Antibody Fv variants against a bulb-type lectin domain-containing protein

The target was a bulb-type lectin domain-containing protein, or possibly one domain of it, with this sequence: MAYSAAGLVKMGSGGGFNIYFYRSLDTAATVNSAAYFNSAVDFLNVGDLIIQQQVGGSVATPTSVTAGTLMWVLSNNGTAVDVSDGTAIVVTDGD

The starting binder was an antibody Fv: VH: QVQLVQSGAEVKKPGASVKVSCKASGYTDEHDLTHWVRQAPGQGLEWMGYINANKDGTNYNEKFKGKATMTSDTSASTAYMELSSLRSDDTAVYYCARNYEIGFSLYYWGQGTTVTVSS VL: DIVMTQSPSTLSASVGDRVTITCKASQSVVYDLAWYQQKPGKAPKLLISDAGTLQSGVPSRFSGSGSGTEFTLTISSLQPDDFATYFCQQPITSPYTFGQGTKLEIK

Co-folded model of the target and the binder:
């Protein structure tokens, strides 16, 4: 799978940085890989937060949430964007 | 919402250049990219490139590198495209367009500028 | 470059008909497929983004579907205002190419 602009939503901004939600069918390992967000170089800034969500079904009509990760935008040189490996958001239901 | 108003029609001779303007009015966003799209008479749409006025960057379709030069004047909310060394096959309608929020789908369109190149 | 191929090139139909226009990409564009309507002498109008998301003000008789390399635009009950040329576009990778267009004509 590859980056899809359909999955990237700007949730808010403040203090010179933005908060994004990124929904896809891709795993966190795929999403945090080198070059994954290169198509978003015009939209992402260093220090932005990405709330990554892996879903089942489709981006438009998800049937499940299978993983989540909080990621920083670490660099953007105008042609390439790099994000952190991130910190997992628990998706297991402990009851 | 954004409105895009383009400069008027141009008639040029081969070898000349032309500069088309695209003025934006209404609310604009830091993610706005101004794209240029060409449509030759009776033909389809051809993506030429975009300019990011906020990051002072351009992205050109390789086909139009050297032909088109995209610039902007942020104080006037105006984007420009200059076509150099005009030839008869540069005759077309040239549209400016902008994305909505994030992405490269073109939601806002100017009215188009007809450039006619004839001897 | 990703080549976008539309079929048919021209479609003749009557008011009330259900019509379907197909767009094929030379490689996967995931869900990143847009549809535009253009009337003579007018700028294109974005109808659908992300393969199936109707834009504000677009009548519900328009729908889009597909993923990967094959996509369709459907008009469920053709109206007089729908006679136009339709273009698909992939907005995933530069250059952001369009299909060659489908002209929808009155029969």
């Amino acid at each position: 799978m590859a980056y899809s602009a359909a999955g990237l939503v700007k949730m808010g901004s403040g203090g010179g940085f933005n908060i994004y939600f990124y929904r896809s069918l891709d795993t966190a390992a795929t999403v945090n890989s080198a070059a994954y967000f290169n198509s978003a170089v015009d939209f992402l800034n260093v220090g932005d937060l990405i709330i990554q969500q892996q879903v089942g079904g489709s981006v438009a009509t998800p049937t499940s949430v299978t993983a989540g990760t909080l990621m920083w935008v670490l660099s953007n040189n105008g042609t390439a964007v790099d994000v952190s490996d991130g910190t997992a958001i628990v998706v297991t239901d402990g009851d | 919402q954004v409105q895009l108003v383009q400069s008027g029609a141009e008639v040029k001779k081969p070898g000349a250049s032309v500069k088309v303007s695209c003025k934006a009015s209404g609310y604009t966003d830091e993610h706005d990219l101004t794209h240029w799209v060409r449509q030759a008479p009776g033909q389809g749409l051809e993506w030429m490139g975009y300019i990011n006025a906020n990051k002072d960057g351009t992205n050109y379709n390789e086909k139009f590198k050297g032909k088109a030069t995209m610039t902007s004047d942020t104080s006037a909310s105006t984007a420009y495209m200059e076509l150099s060394s005009l030839r008869s096959d540069d005759t077309a309608v040239y549209y400016c367009a902008r994305n909505y929020e994030i992405g490269f789908s073109l939601y806002y369109w100017g009215q188009g500028t007809t450039v006619t190149v004839s001897s | 470059d990703i080549v976008m191929t539309q079929s048919p090139s021209t479609l003749s139909a009557s008011v009330g008909d259900r019509v379907t226009i197909t767009c094929k990409a030379s490689q996967s564009v995931v869900y990143d497929l847009a549809w535009y309507q253009q009337k003579p002498g007018k700028a294109p109008k974005l109808l659908i983004s992300d393969a199936g998301t109707l834009q504000s003000g677009v009548p519900s008789r328009f729908s889009g579907s597909g993923s990967g390399t094959e996509f369709t635009l459907t008009i469920s009950s053709l109206q007089p205002d729908d006679f136009a040329t339709y273009f698909c576009q992939q907005p995933i990778t530069s250059p952001y190419t369009f299909g060659q267009g489908t002209k929808l004509e009155i029969k």

The site included target A5, A6, V41, D42 and F43 in helices, L8, K10, N18 and Y20 in strands, and loop residues such as M1 to S4, L44, N45, V59 and G78. Numbering is sequential along each chain, and binder residues are marked heavy or light. All structures, and every gain, loss or tie described here, were computed rather than measured.

Put simply, heavy H31F/K55H made the starting binder stick less tightly in the prediction. Heavy H31, in CDR-H1, had hydrogen-bonded to target Y20 and rested against F43. Heavy K55, in CDR-H2, had lain along target D42 and bonded to N45 and the backbone of V41 and L44. The variant could not be placed reliably, but phenylalanine lacks histidine's polar atoms and histidine lacks lysine's reach, so either substitution may have cost hydrogen bonds.

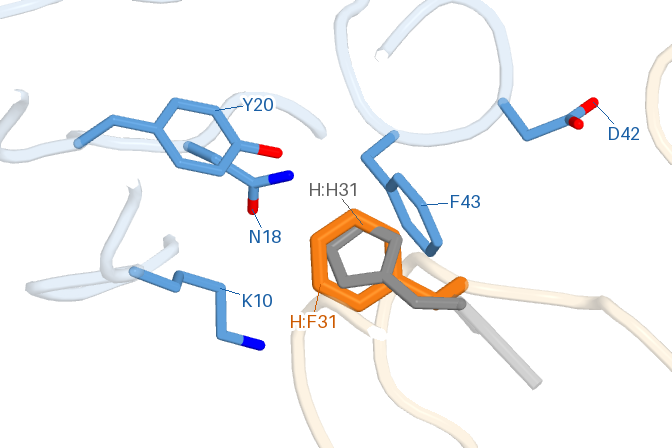
Heavy H31F near target Y20 and F43, with the old side chain gray, the new one orange and target residues blue. Here and below, any dashes link polar atoms that lie close in one sampled model; the text follows the consensus of the predictions, so the two can differ.

Heavy N59K with light G52T, modelled against the target, gave essentially no change in affinity. Neither position, in CDR-H2 and CDR-L2 respectively, touched the target consistently before or after, which probably explains the tolerance. Elsewhere, the salt bridge to target K10 passed from heavy E30 to heavy D29. The starting design remained the running best.

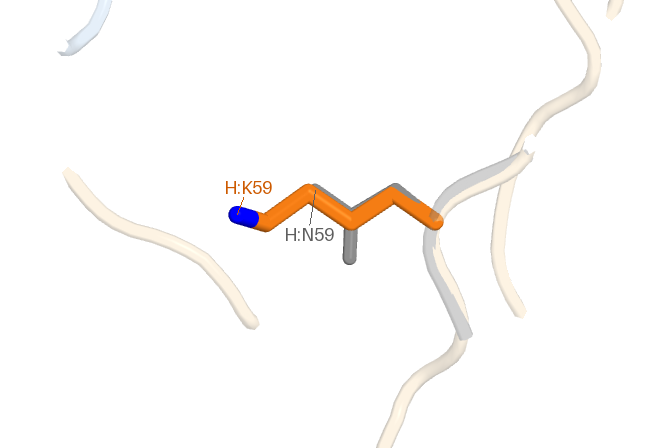
Heavy N59K, with no target residue near enough to draw.

The predicted result for heavy K55L with light Y31K was a large setback. Light Y31, in CDR-L1, had only grazed target L25 and S58, whereas heavy K55 had made hydrogen bonds that leucine cannot form. Losing a positive charge beside target D42 was another plausible cost, though no dependable structure emerged and the two substitutions were not separated.

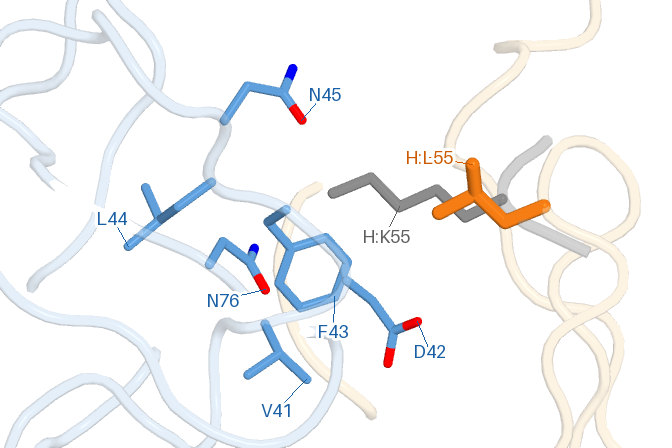
Heavy K55L, laid onto the earlier design's pose, near target V41, D42, L44 and N45.

Next, heavy L33K with light Y31W was examined, and predicted binding was greatly diminished. Heavy L33, in CDR-H1, had sat against target D42 and F43. Lysine might seem a good partner for the aspartate, but burying its charge beside a phenyl ring could be costly. The tryptophan's bulk may also have mattered, and the variant's placement was too uncertain to tell.

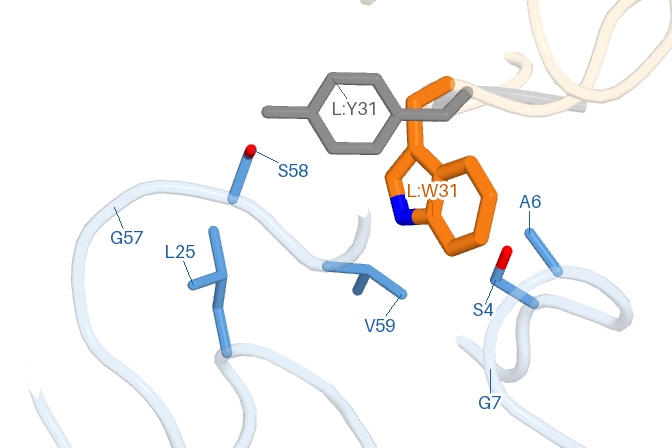
Light Y31W, laid onto the earlier design's pose, near target L25, S58 and V59.

The binder with heavy G57R/I102Y was predicted to outbind the running best. In CDR-H2, arginine reached target G78, where glycine had made no lasting contact. In CDR-H3, tyrosine kept isoleucine's packing against target L8, Y20 and F43 and added a backbone hydrogen bond to Y3. These gains apparently outweighed the loss of bonds from heavy H31 to target Y20 and from light D32 to target S4. Both substitutions were carried forward.

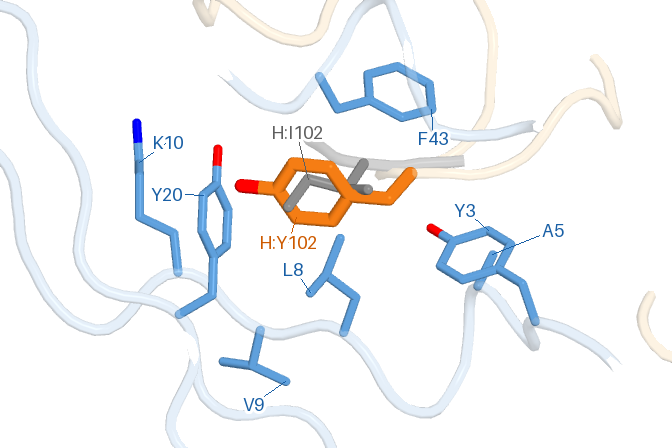
Heavy I102Y among target Y3, L8, Y20 and F43.

With heavy Y50N/F104Y, the binder was expected to grip the target worse. Heavy Y50, in CDR-H2, had packed against target D42 and hydrogen-bonded to it, while the shorter asparagine fell out of contact. The new tyrosine in CDR-H3 stayed on target F43 and made its own bond to D42, but seemingly did not compensate. Heavy K55 also lost its bond to the backbone of target V41.

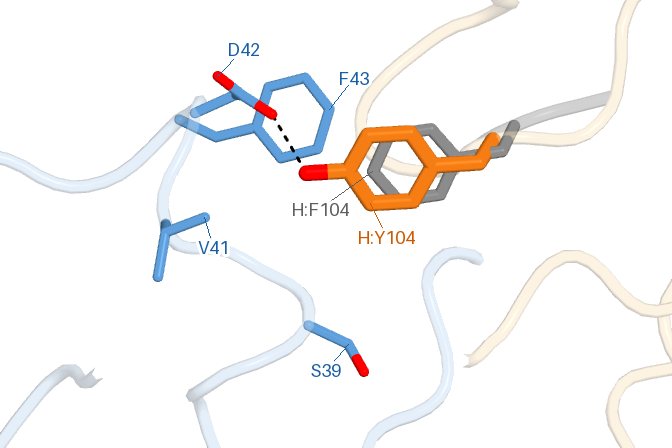
Heavy F104Y beside target S39, D42 and F43.

In short, heavy R57H/N99M made the modelled binder stick far less tightly. Histidine bonded to target D42 and the G78 backbone, and methionine in CDR-H3 pressed against target F43, which asparagine had only brushed. Light D32 regained its bond to target S4, while heavy Y102 lost its backbone bond to target Y3. These contacts did not explain so large a drop.

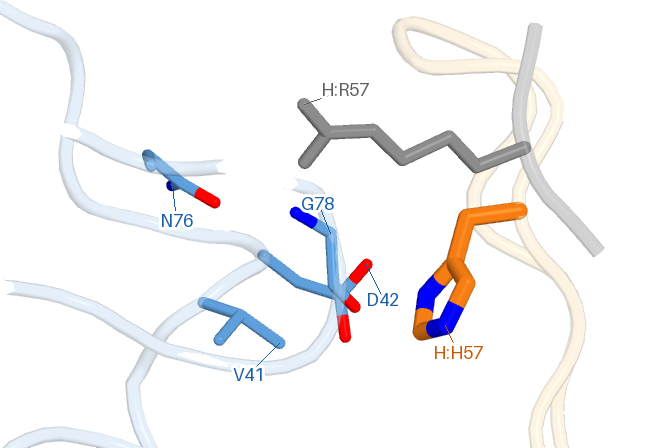
Heavy R57H near target D42 and G78.

Variant heavy R57Q/Y102L showed a computed loss in affinity. Glutamine only skimmed target G78. Leucine lay against target L8, V9, K10, Y20 and F43 but lacked the backbone bond to Y3. Heavy H31 and light D32 recovered their earlier hydrogen bonds, so the loss may have reflected removal of the arginine's reach and charge, although that substitution was not tested alone.

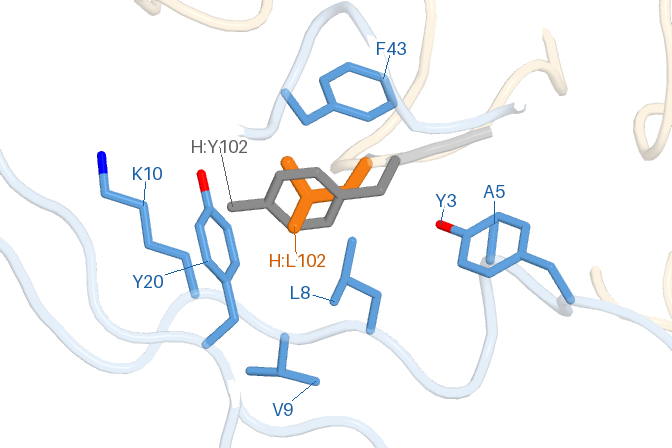
Heavy Y102L among target L8, V9, K10, Y20 and F43.

For heavy D29L/E30D, the prediction amounted to a neutral change. Both CDR-H1 acids had formed salt bridges with target K10. Leucine gave up that contact, while the shorter heavy D30 kept its bridge but lost the hydrogen bond to target N18. A single acid near this lysine therefore seemed sufficient. Neither substitution was kept.

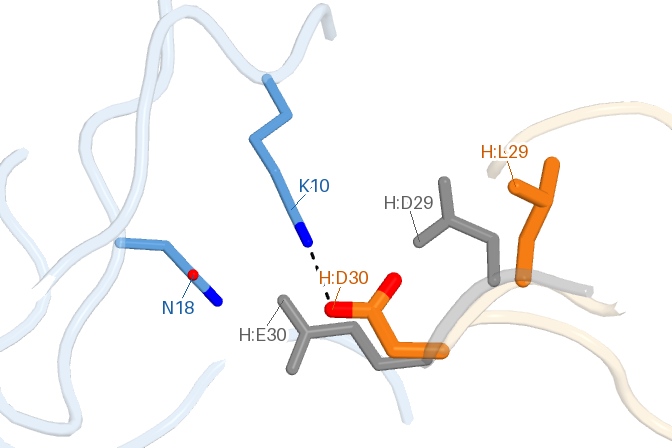
Heavy D29L/E30D beside target K10 and N18.

When heavy Y102V with light P91A was examined, predicted binding was enhanced. Valine held on to target L8 and F43 while giving up Y20 and the bond to Y3. Alanine, in CDR-L3, just reached target A5, where proline had made no steady contact. Heavy H31 again bonded to target Y20, and light V30 and Y31 settled against target S4 and V59 respectively. The smaller residues may have let neighbouring loops seat better, and both entered the running best.

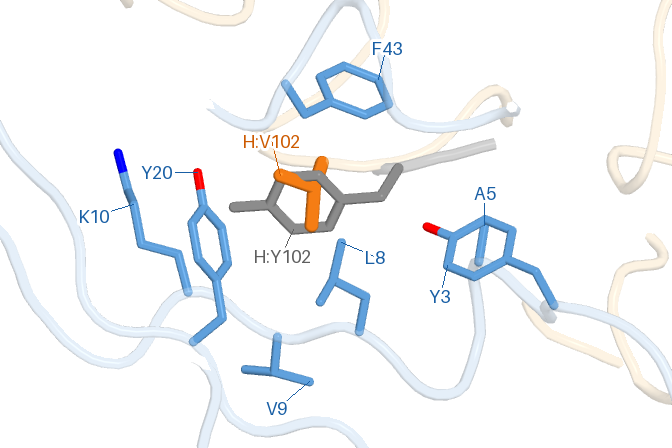
Heavy Y102V among target Y3, L8, Y20 and F43.

The design with heavy G103T and light I92N outperformed the running best in computed binding. Light I92, in CDR-L3, had merely brushed target Y3 and S39, whereas asparagine hydrogen-bonded to the Y3 backbone. Threonine, in CDR-H3, kept glycine's faint contact with target F43 but not with A5. An amide meeting exposed backbone was the more visible explanation, though the pair shared the credit. Both were carried forward.

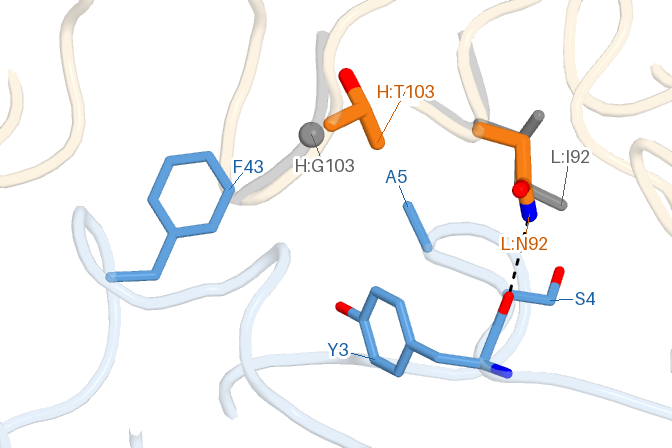
Light I92N and heavy G103T near target Y3, A5 and F43.

With heavy V102P and light V30Y, the predicted grip was far worse. Proline still touched target L8 and F43, and tyrosine, in CDR-L1, kept target M1 and S4 while adding packing and a backbone bond at A2. However, heavy E30 lost target K10 and N18, heavy H31 left target K10, and heavy E101 engaged target K10 and Y20 instead. Proline's constrained backbone may have reshaped CDR-H3 at the expense of CDR-H1.

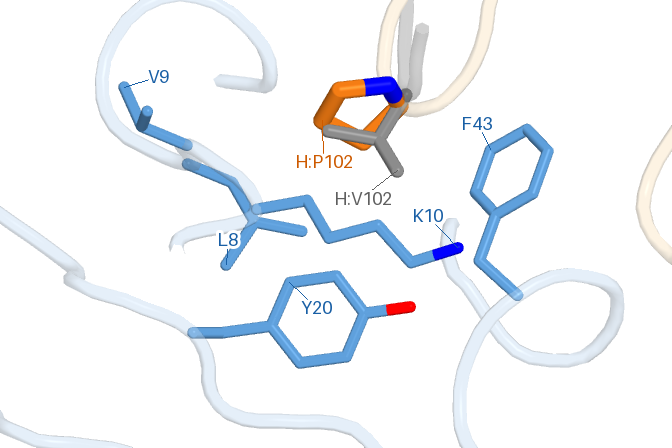
Heavy V102P near target L8, K10, Y20 and F43.

Put simply, heavy F104Y with light V30Y was predicted to loosen binding. Heavy Y104 stayed on target F43 and bonded to the S39 backbone. Light Y30 bonded to the backbone of target A2 but lost M1, and heavy H31 no longer packed against target Y20. Each tyrosine substitution had now appeared in two poorer designs, suggesting that their added hydrogen bonds bought little.

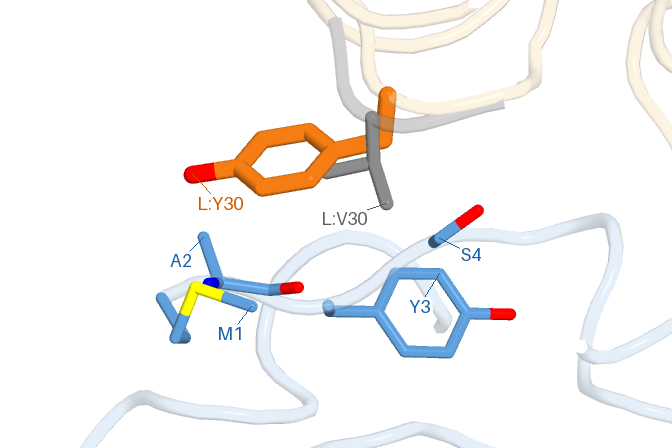
Light V30Y beside target M1, A2, Y3 and S4.

Heavy L33Y with light V30L, assessed against the target, gave a large loss in predicted affinity. The original residues had fitted against target D42 and F43, and M1 and S4, respectively, and no trustworthy pose was found for their replacements. Together with the earlier lysine result, this hinted that heavy position 33 suited a compact hydrophobic residue, though both designs also altered CDR-L1.

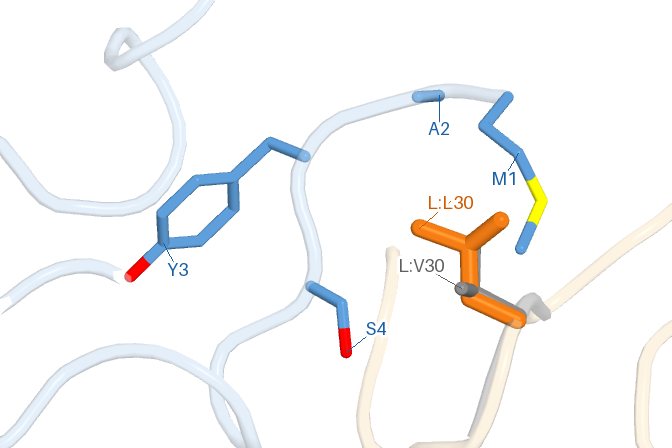
Light V30L, laid onto the earlier design's pose, beside target M1 and S4.

The computed outcome for heavy E30D/K55A was a setback. Aspartate again kept the salt bridge to target K10 and lost N18. Alanine retained none of lysine's contacts with target V41, D42, L44 and N45, and heavy R57 exchanged its bond to target G78 for simple packing. Since heavy E30D had been tolerated in an earlier design, the missing lysine was the likelier cause.

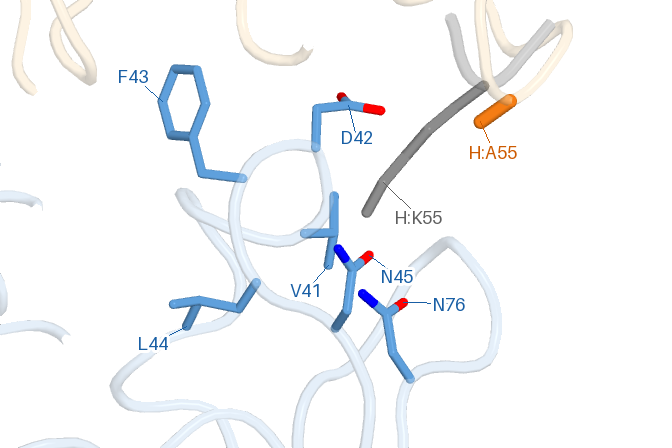
Heavy K55A near target V41, D42, L44 and N45.

Heavy N52K/K55Q was then examined, and it diminished modelled binding. Heavy N52, in CDR-H2, had bonded to both the side chain and backbone of target D42, and lysine kept the packing but only the backbone bond. Glutamine scarcely reached target N45, while heavy H31 and L33 also shed contacts. A lysine moved along the loop apparently could not stand in for the original arrangement.

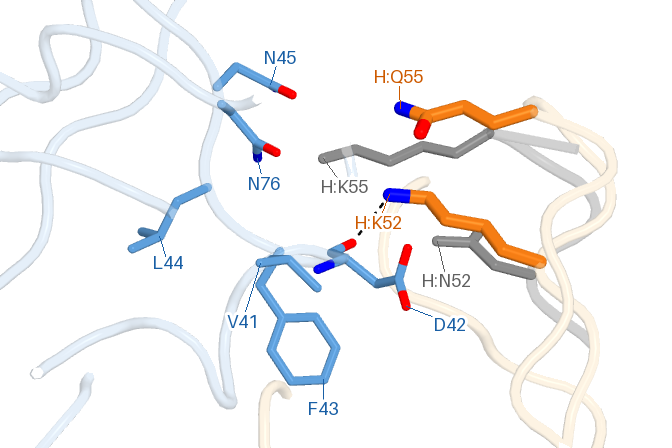
Heavy N52K/K55Q around target D42, L44 and N45.

The binder with heavy H31R and light N92D fell far short of the running best in predicted affinity. Histidine had nestled among target K10, Y20 and F43, bonding to Y20 and the F43 backbone, while arginine kept only the F43 packing. Its charge may also have been unwelcome near target K10. Aspartate lost the bond to the target Y3 backbone, perhaps because it lacks asparagine's hydrogen-bond donor.

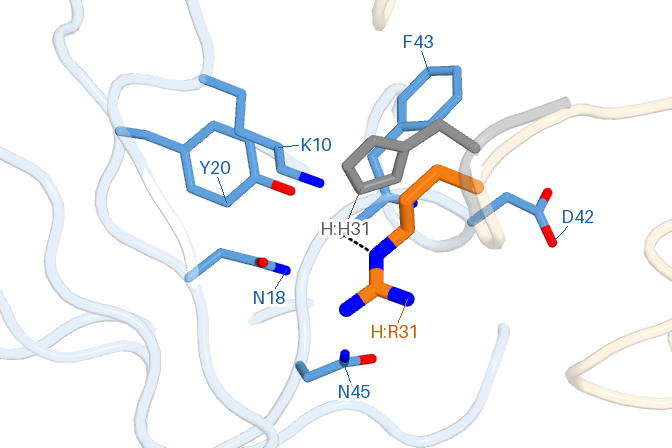
Heavy H31R among target K10, Y20 and F43.

The best design overall carried heavy G57R/I102V/G103T and light P91A/I92N. It was predicted to bind far better than the start, with a confidently modelled interface. Its sequence was: VH: QVQLVQSGAEVKKPGASVKVSCKASGYTDEHDLTHWVRQAPGQGLEWMGYINANKDRTNYNEKFKGKATMTSDTSASTAYMELSSLRSDDTAVYYCARNYEVTFSLYYWGQGTTVTVSS VL: DIVMTQSPSTLSASVGDRVTITCKASQSVVYDLAWYQQKPGKAPKLLISDAGTLQSGVPSRFSGSGSGTEFTLTISSLQPDDFATYFCQQANTSPYTFGQGTKLEIK

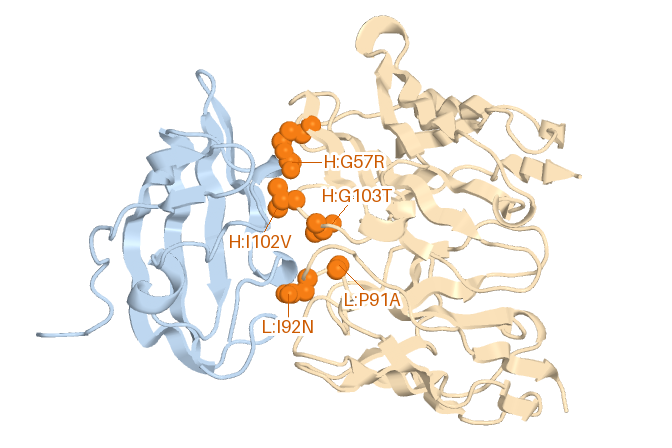
The final complex, with the target pale blue, the binder pale orange and side chains differing from the start as orange spheres.

The predictions favored a binder built around target D42 and F43. The aspartate was best served by hydrogen-bond donors at heavy Y50 and N52 and long, positive side chains at heavy K55 and R57, the arginine forming a salt bridge in the final model. Target F43 suited hydrophobic partners at heavy L33, V102 and F104. Heavy H31 linked that patch to target Y20, and an acid at heavy position 30 paired with target K10. Along the target's N-terminal stretch, the favored residues were a small light V30 and hydrogen-bonding light D32 and N92.

The predictions disfavored designs that replaced heavy K55, H31, Y50 or N52, put a charged or aromatic residue at heavy position 33, introduced heavy P102 or Y104, or enlarged light V30. Because substitutions came in pairs, these preferences remained inferences, and a new hydrogen bond was no guarantee of better predicted binding.